# Substitutions in a nanobody against Collinsella HPr

The target is the phosphocarrier protein HPr from Collinsella: MYSKTTTIVNASGLHARPAAVFAKQAGAYESKVTIRNITKASSALDATSMLSIMMLAAKQGDEVEIAAEGADEEKAVDELVQLLEDGCGE

The starting nanobody, numbered sequentially along its chain: QVQLQESGGGLVQAGGSLRLSCAASGSIDSGYDIGWYRQAPGKQRELVAHSTGRGFTGYADSVKGRFTISRDNAKNTVYLQMNSLKPEDTAVYYCNAIRIDDSADYSEYWGQGTQVTVSS

Computed backbone of the complex, before any changes:
């Protein structure tokens, strides 16, 4: 298992569009990927699900944790953290 | 193409229970995430429960422990069991199905809503 934390940069948080972008990329890895909202003390949810991501209610400035377990776990976490820091295409 | 129709809403006393149903006209398979939203007068629409095609469920804190989402794929139907209802649960409840495509676009379908009213 490998994990990292990062801060949400999107002005409107992880709303539908960035949630879709993140979930699609999270689904491209072999590893099982989860995300949780540390700031709101959420449980870890399926990072490949748009509704799971939106349930986090992650706002700009919230800290989230991305975790993965599998053959490509370090690549998955590092790339998904970068995607969040880039604003998921926004 | 998916069409969704909710049923099971109504008037209930505080502490009571209701079971909402969401019937889908098209097949909802493991590629669809299913959600229940609600919207109370003067408030924004809120996601209260969801079920992923991979077996995860999630609940808003305001309903956790009282509401349970389930799927019956054989009947192409999703349920929301609502127990220990409070007046604050009064809202129109909407079923939602969402699927992400290859371009990170998504297909999203909504039902027309069913009214739930909880009296004190």

All structures and binding effects here come from computed models of the complex, not from measurements.

## G58H

G58, in the binder's CDR2, only grazes target M55. Is G58H likely to make the binder stickier?

No, predicted binding is about the same, and the starting design stays. Histidine rests against M55 and CDR2 gains contacts with target D46, but losses elsewhere, including the salt bridge from binder D105 to target R17, may offset this.

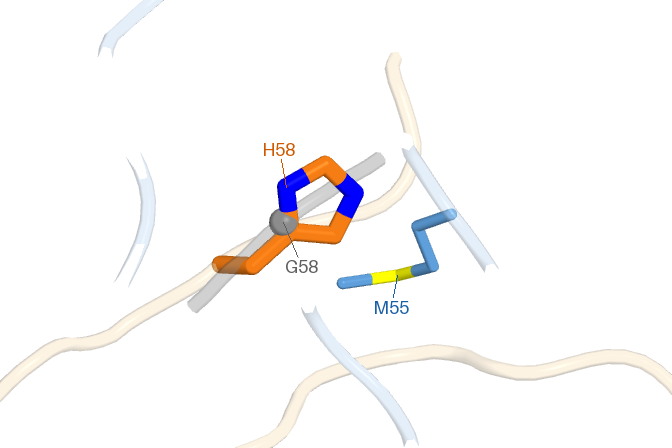
G58H beside target M55, with the old side chain gray, the new one orange and target residues blue. Dashes in these pictures mark polar contacts in a single prediction; the text counts only contacts that most of the models share.

## D33F + D102N

In CDR1, D33 hydrogen-bonds to target S49 and the M50 backbone and lies against S49 and L51. In CDR3, D102 forms a salt bridge with target K24. Does D33F + D102N damage binding or help it?

Predicted binding suffers badly, and the pair is dropped. No reliable pose emerges. Both substitutions remove a negative charge from a polar contact, so either could be responsible.

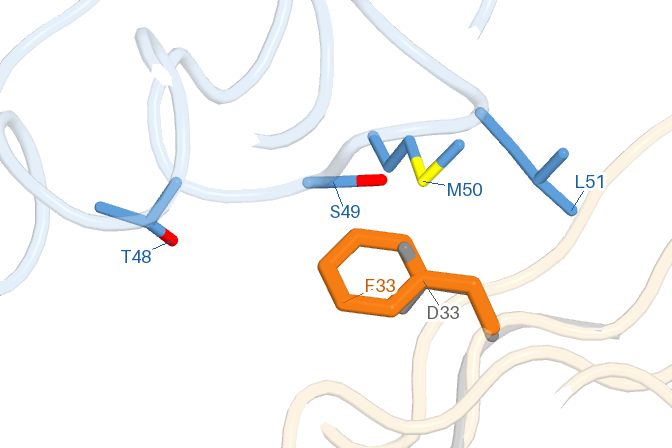
D33F laid onto the earlier pose, with target T48, S49, M50 and L51.

## D33L + H50T

Binder D33 bonds to target S49 and M50, while H50 in CDR2 touches target L51, S52 and M55 and hydrogen-bonds to S52. Does D33L + H50T tend to improve or spoil binding?

It spoils predicted binding severely and is discarded. The complex cannot be modelled with confidence. Leucine's side chain cannot hydrogen-bond and threonine may be too short, but their effects are inseparable here.

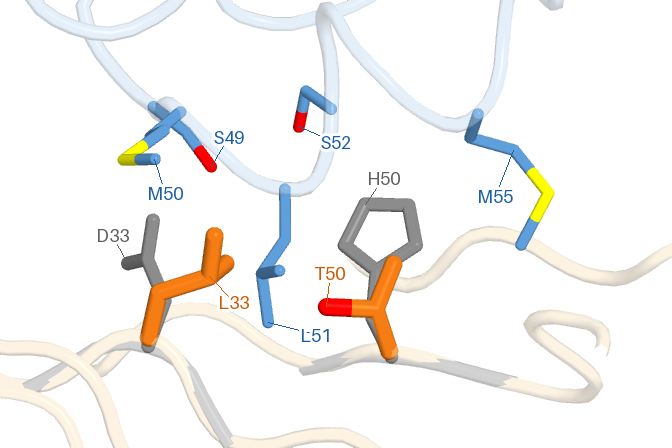
D33L + H50T laid onto the earlier pose, with target S49, M50, L51, S52 and M55.

## A104P

In CDR3, A104 touches target V21 and K24, and its backbone hydrogen-bonds to target R17. What does A104P do to affinity?

It raises predicted affinity and joins the best design so far. Proline merely brushes R17, so contacts do not explain the gain. Its ring may stiffen the loop in a useful shape.

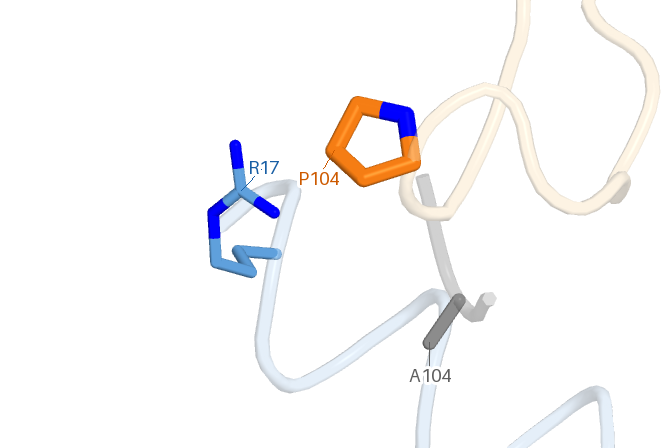
A104P near target R17, with the old binder laid onto the new pose.

## D33S

Binder D33 now hydrogen-bonds to target S49 and touches L51. What happens to binding in the D33S variant?

It likely falls sharply, so aspartate stays. The variant has no dependable pose. Serine can hydrogen-bond, but it is shorter and uncharged, suggesting that a hydroxyl is not enough here.

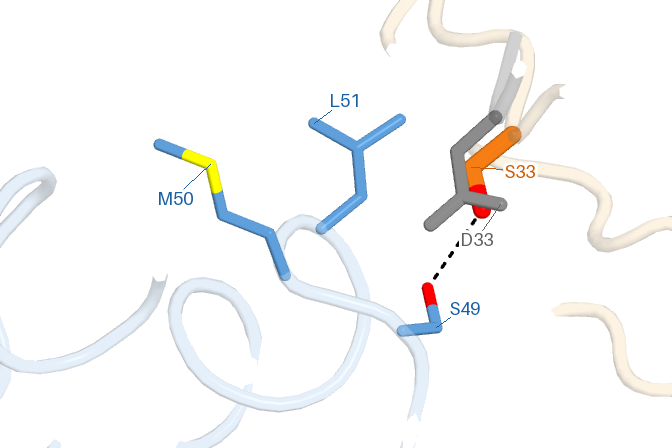
D33S with target S49, M50 and L51.

## D33N + Y59I

Binder D33 bonds to target S49, whereas Y59 in CDR2 scarcely reaches target M55. Is D33N + Y59I likely to make the binder stickier?

No, likely far less sticky, and neither substitution is kept. The pose is uncertain. Asparagine preserves aspartate's size without its charge, which hints that charge matters, though Y59I could also do harm.

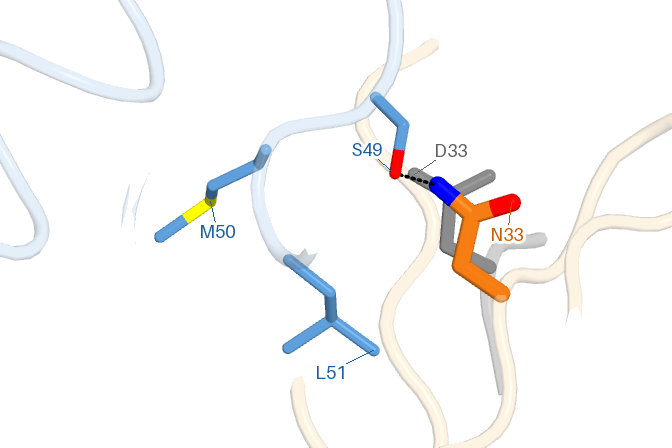
D33N with target S49, M50 and L51.

## D33R

Binder D33 sits against target L51 while bonding to S49. Does D33R damage binding or help it?

Predicted binding suffers greatly, and arginine is rejected. No convincing pose is found. A long, positive side chain probably fits poorly where a carboxylate accepts a hydrogen bond.

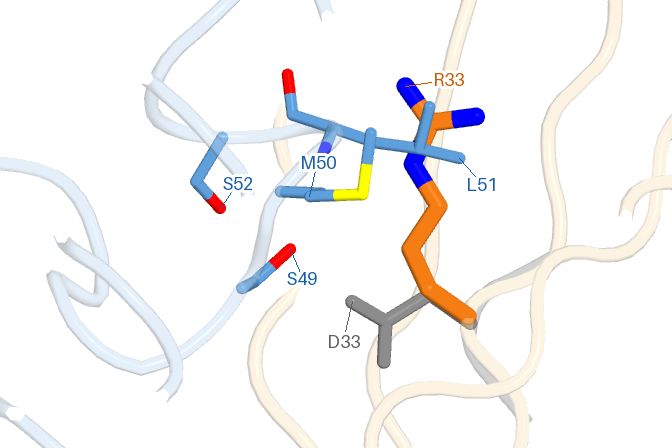
D33R laid onto the earlier pose, with target S49, M50, L51 and S52.

## H50Y

Binder H50 lies against the target helix bearing L51, S52 and M55, with a hydrogen bond to S52. Does H50Y tend to improve or spoil binding?

It improves predicted binding and is carried forward alongside A104P. Tyrosine touches the same residues and keeps the hydrogen bond. Its larger ring plausibly covers the nonpolar L51 and M55 more fully.

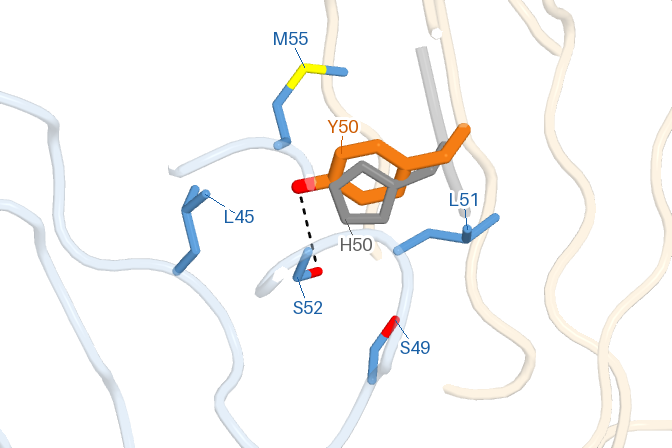
H50Y with target L45, S49, L51, S52 and M55.

## I100D

In CDR3, I100 nestles against target A23, K24 and M50. What does I100D do to affinity?

It greatly reduces predicted affinity, so isoleucine stays. No trustworthy pose remains. Although a lysine is nearby, this site probably favors a nonpolar group against alanine, methionine and the lysine's carbon chain.

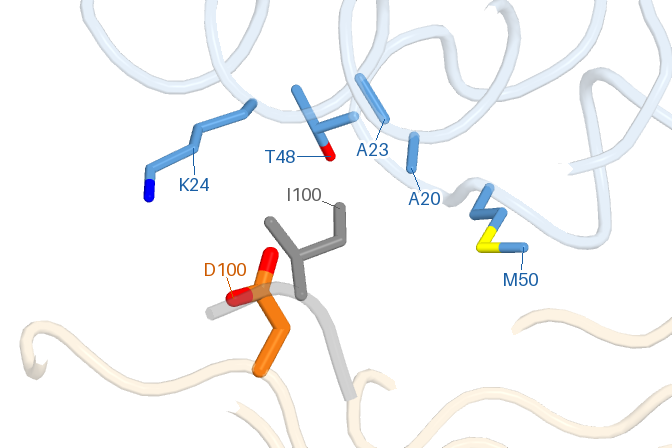
I100D with target A20, A23, K24, T48 and M50.

## D101N

In CDR3, D101 has only marginal contact with target K24. What happens to binding in the D101N variant?

It likely stays put, and the substitution is not adopted. Asparagine is just as peripheral, so this charge appears to contribute little.

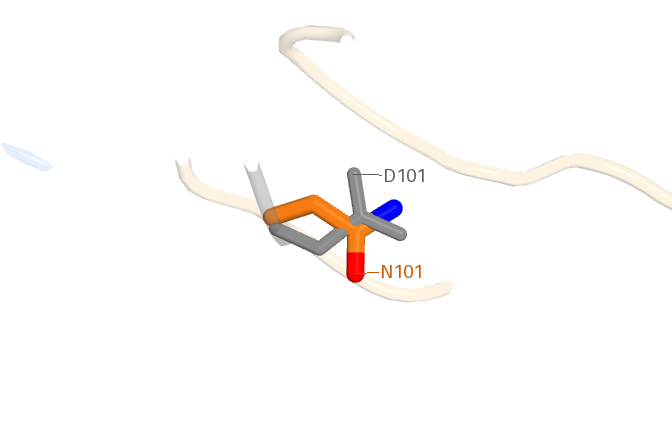
D101N, with no target residue close enough to be drawn.

## G58D + Y106F

Binder G58 skims target M55, while Y106 in CDR3 lies across target A16, R17, A20 and M50. Is G58D + Y106F likely to make the binder stickier?

No, likely much less sticky, and the pair is set aside. The model gives no reliable pose. A new charge beside M55 or the loss of tyrosine's hydroxyl could be the cause, and this trial cannot distinguish them.

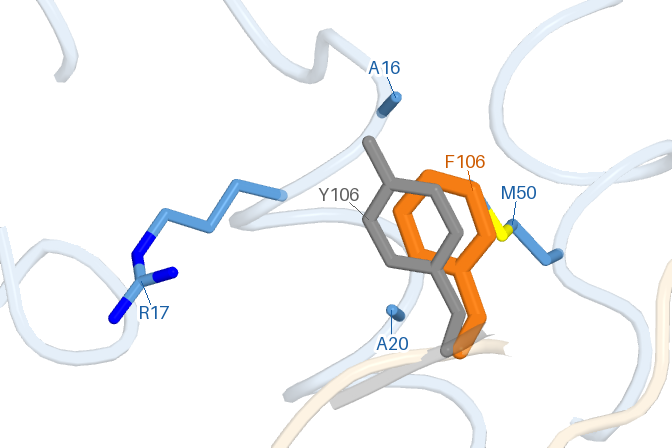
Y106F with target A16, R17, A20 and M50.

## F56N

In the best design so far, F56 in CDR2 only just reaches target D46. Does F56N damage binding or help it?

Predicted binding improves, and F56N is kept. Asparagine makes equally little contact, leaving the gain unexplained. A small polar residue may simply suit this edge beside an acid better than a nonpolar ring.

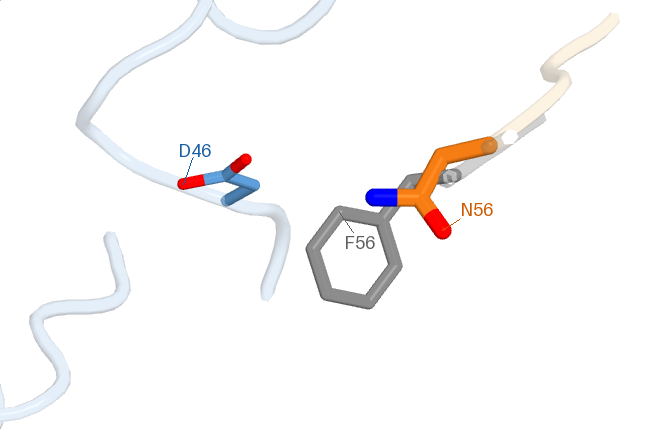
F56N near target D46.

## Y50N

Binder Y50 covers target L51, S52 and M55 and hydrogen-bonds to S52. Does Y50N tend to improve or spoil binding?

It spoils predicted binding, so tyrosine stays. Asparagine retains the hydrogen bond and touches L51 and M55, but no longer packs against S52, and binder Y106 loses its contact with target R17. New polar contacts elsewhere do not compensate. Since histidine, tyrosine and asparagine all bond to S52, tyrosine's advantage probably lies in its broad ring.

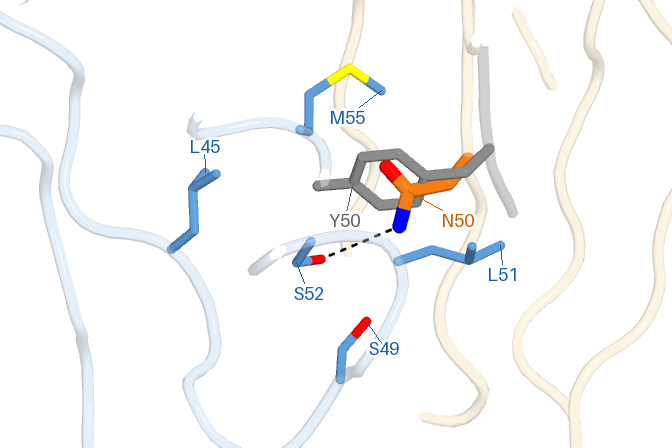
Y50N with target L45, S49, L51, S52 and M55.

## D105Y

In CDR3, D105 forms a salt bridge with target R17. What does D105Y do to affinity?

It leaves predicted affinity about the same and is not taken up. Tyrosine leans on target R17 and V21, while binder D101 loses a backbone hydrogen bond to target K24. Packing can apparently stand in for this salt bridge.

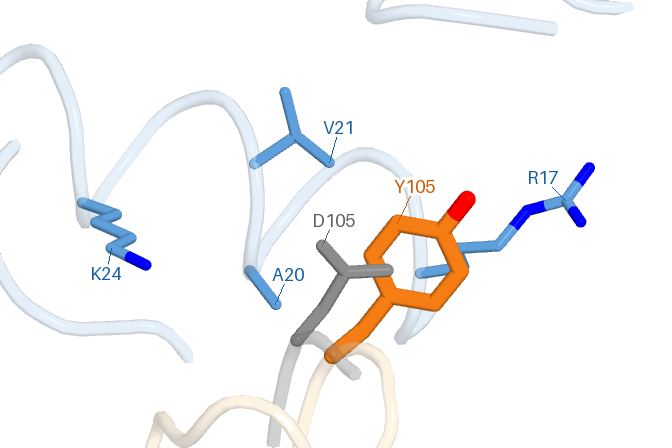
D105Y with target R17, A20, V21 and K24.

## Y106N

Binder Y106 spans target A16, R17, A20 and M50. What happens to binding in the Y106N variant?

It likely drops steeply, so tyrosine remains. Asparagine only grazes A20, and binder I98 and I100 lose contact with target L51 and A23, respectively. The ring seems both to fill space between the target's helices and to support neighboring CDR3 contacts.

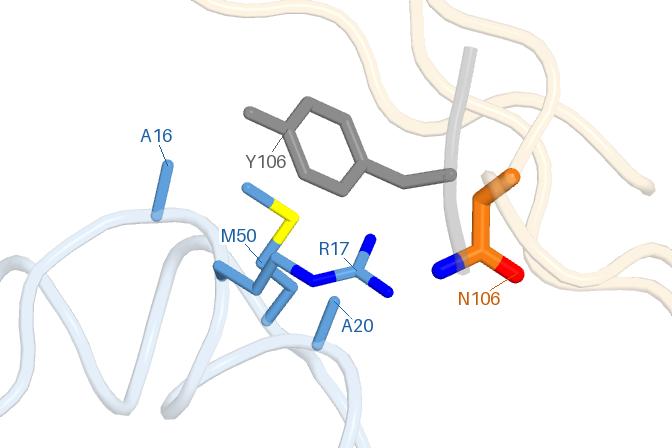
Y106N with target A16, R17, A20 and M50.

## I98M

In CDR3, I98 sits against target M50 and L51. Is I98M likely to make the binder stickier?

No, likely unchanged, and isoleucine is retained. Methionine keeps both contacts and reaches target M54. Binder D33 gains hydrogen bonds to the target backbone, but binder R54 loses a salt bridge to target D46, among other shifts. Either nonpolar side chain seems adequate.

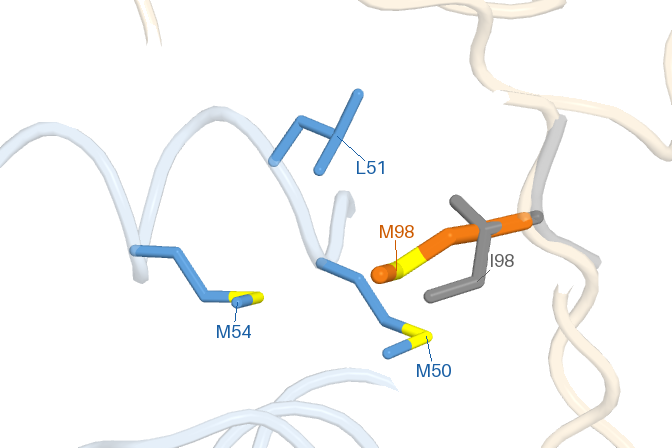
I98M with target M50, L51 and M54.

## D102W

Binder D102 pairs its charge with target K24. Does D102W damage binding or help it?

Predicted binding suffers heavily, and aspartate stays. Tryptophan hardly meets K24, and binder I100 loses contact with target A23. A new backbone hydrogen bond from binder S103 to K24 apparently cannot replace the salt bridge, though tryptophan's bulk may also matter.

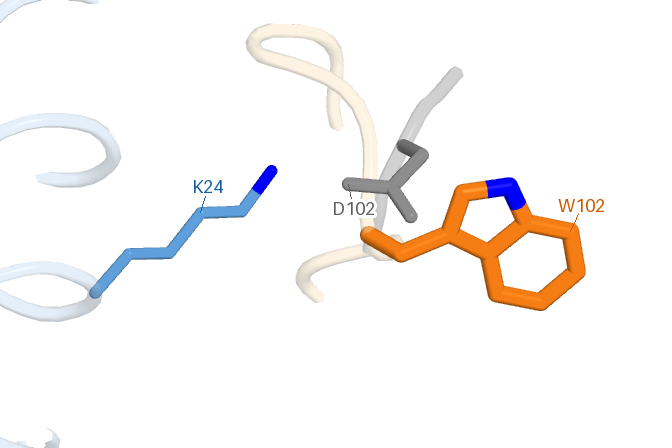
D102W near target K24.

## G35P + I100T

G35 in CDR1 lightly touches target L51, and binder I100 rests on target A23, K24 and M50. Does G35P + I100T tend to improve or spoil binding?

It badly spoils predicted binding and is discarded. The pose cannot be trusted. Proline may distort the strand it sits in, and threonine offers less nonpolar surface, but neither is tested alone.

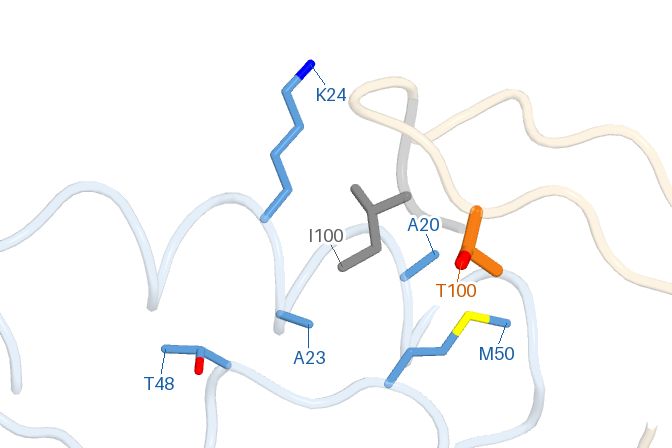
I100T with target A20, A23, K24, T48 and M50.

## D33E + D105I

Binder D33 bonds to target S49 and touches L51, while binder D105 forms a salt bridge with target R17. What does D33E + D105I do to affinity?

It raises predicted affinity, and both substitutions are kept. Glutamate retains the S49 bond, lies against S49, M50 and L51, and hydrogen-bonds to the backbone of M50 and L51. Its longer reach may place the carboxylate well at the start of this helix, where backbone NH groups favor a negative charge.

Isoleucine trades the salt bridge for packing against target A20, V21 and K24, and binder R54 loses a hydrogen bond to target T48. Either substitution, or both, could account for the gain.

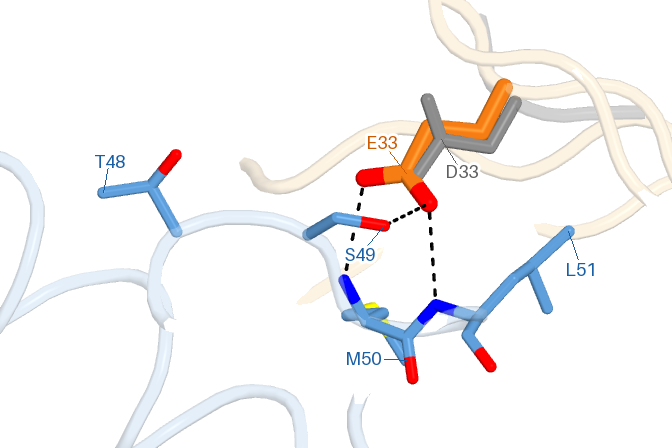
D33E with target T48, S49, M50 and L51.

## What HPr wants from a binder

The best design overall carries D33E + H50Y + F56N + A104P + D105I. It has a confidently modelled interface and is predicted to bind far better than the start.

Its sequence is: QVQLQESGGGLVQAGGSLRLSCAASGSIDSGYEIGWYRQAPGKQRELVAYSTGRGNTGYADSVKGRFTISRDNAKNTVYLQMNSLKPEDTAVYYCNAIRIDDSPIYSEYWGQGTQVTVSS

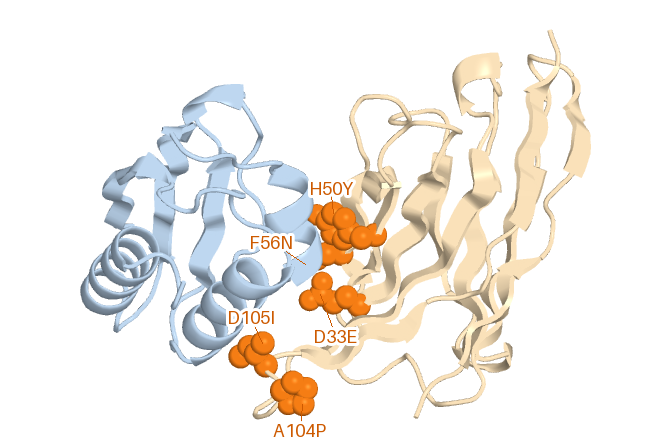
The final complex, with the target pale blue, the binder pale orange and side chains that differ from the start as orange spheres.

The predictions favor an acid at binder position 33, facing target S49 and the backbone of M50 and L51, and another at 102, paired with target K24. Every variant lacking either acid fares far worse, although some carry a second substitution.

They also favor tyrosine at binder position 50, over target L51, S52 and M55, and at 106, over target A16, R17, A20 and M50. Nonpolar side chains complete the interface: binder L47 against target L51 and M55, isoleucine or methionine at 98 against M50 and L51, and isoleucine at 100 against A23, K24 and M50.

At the margins, the models prefer proline at binder position 104 and asparagine at 56. Position 105 tolerates packing in place of a salt bridge, and the charge at 101 appears dispensable. The changes to avoid, on these predictions, are removing the acids at 33 and 102, shrinking either tyrosine to asparagine, and putting an acid at 100.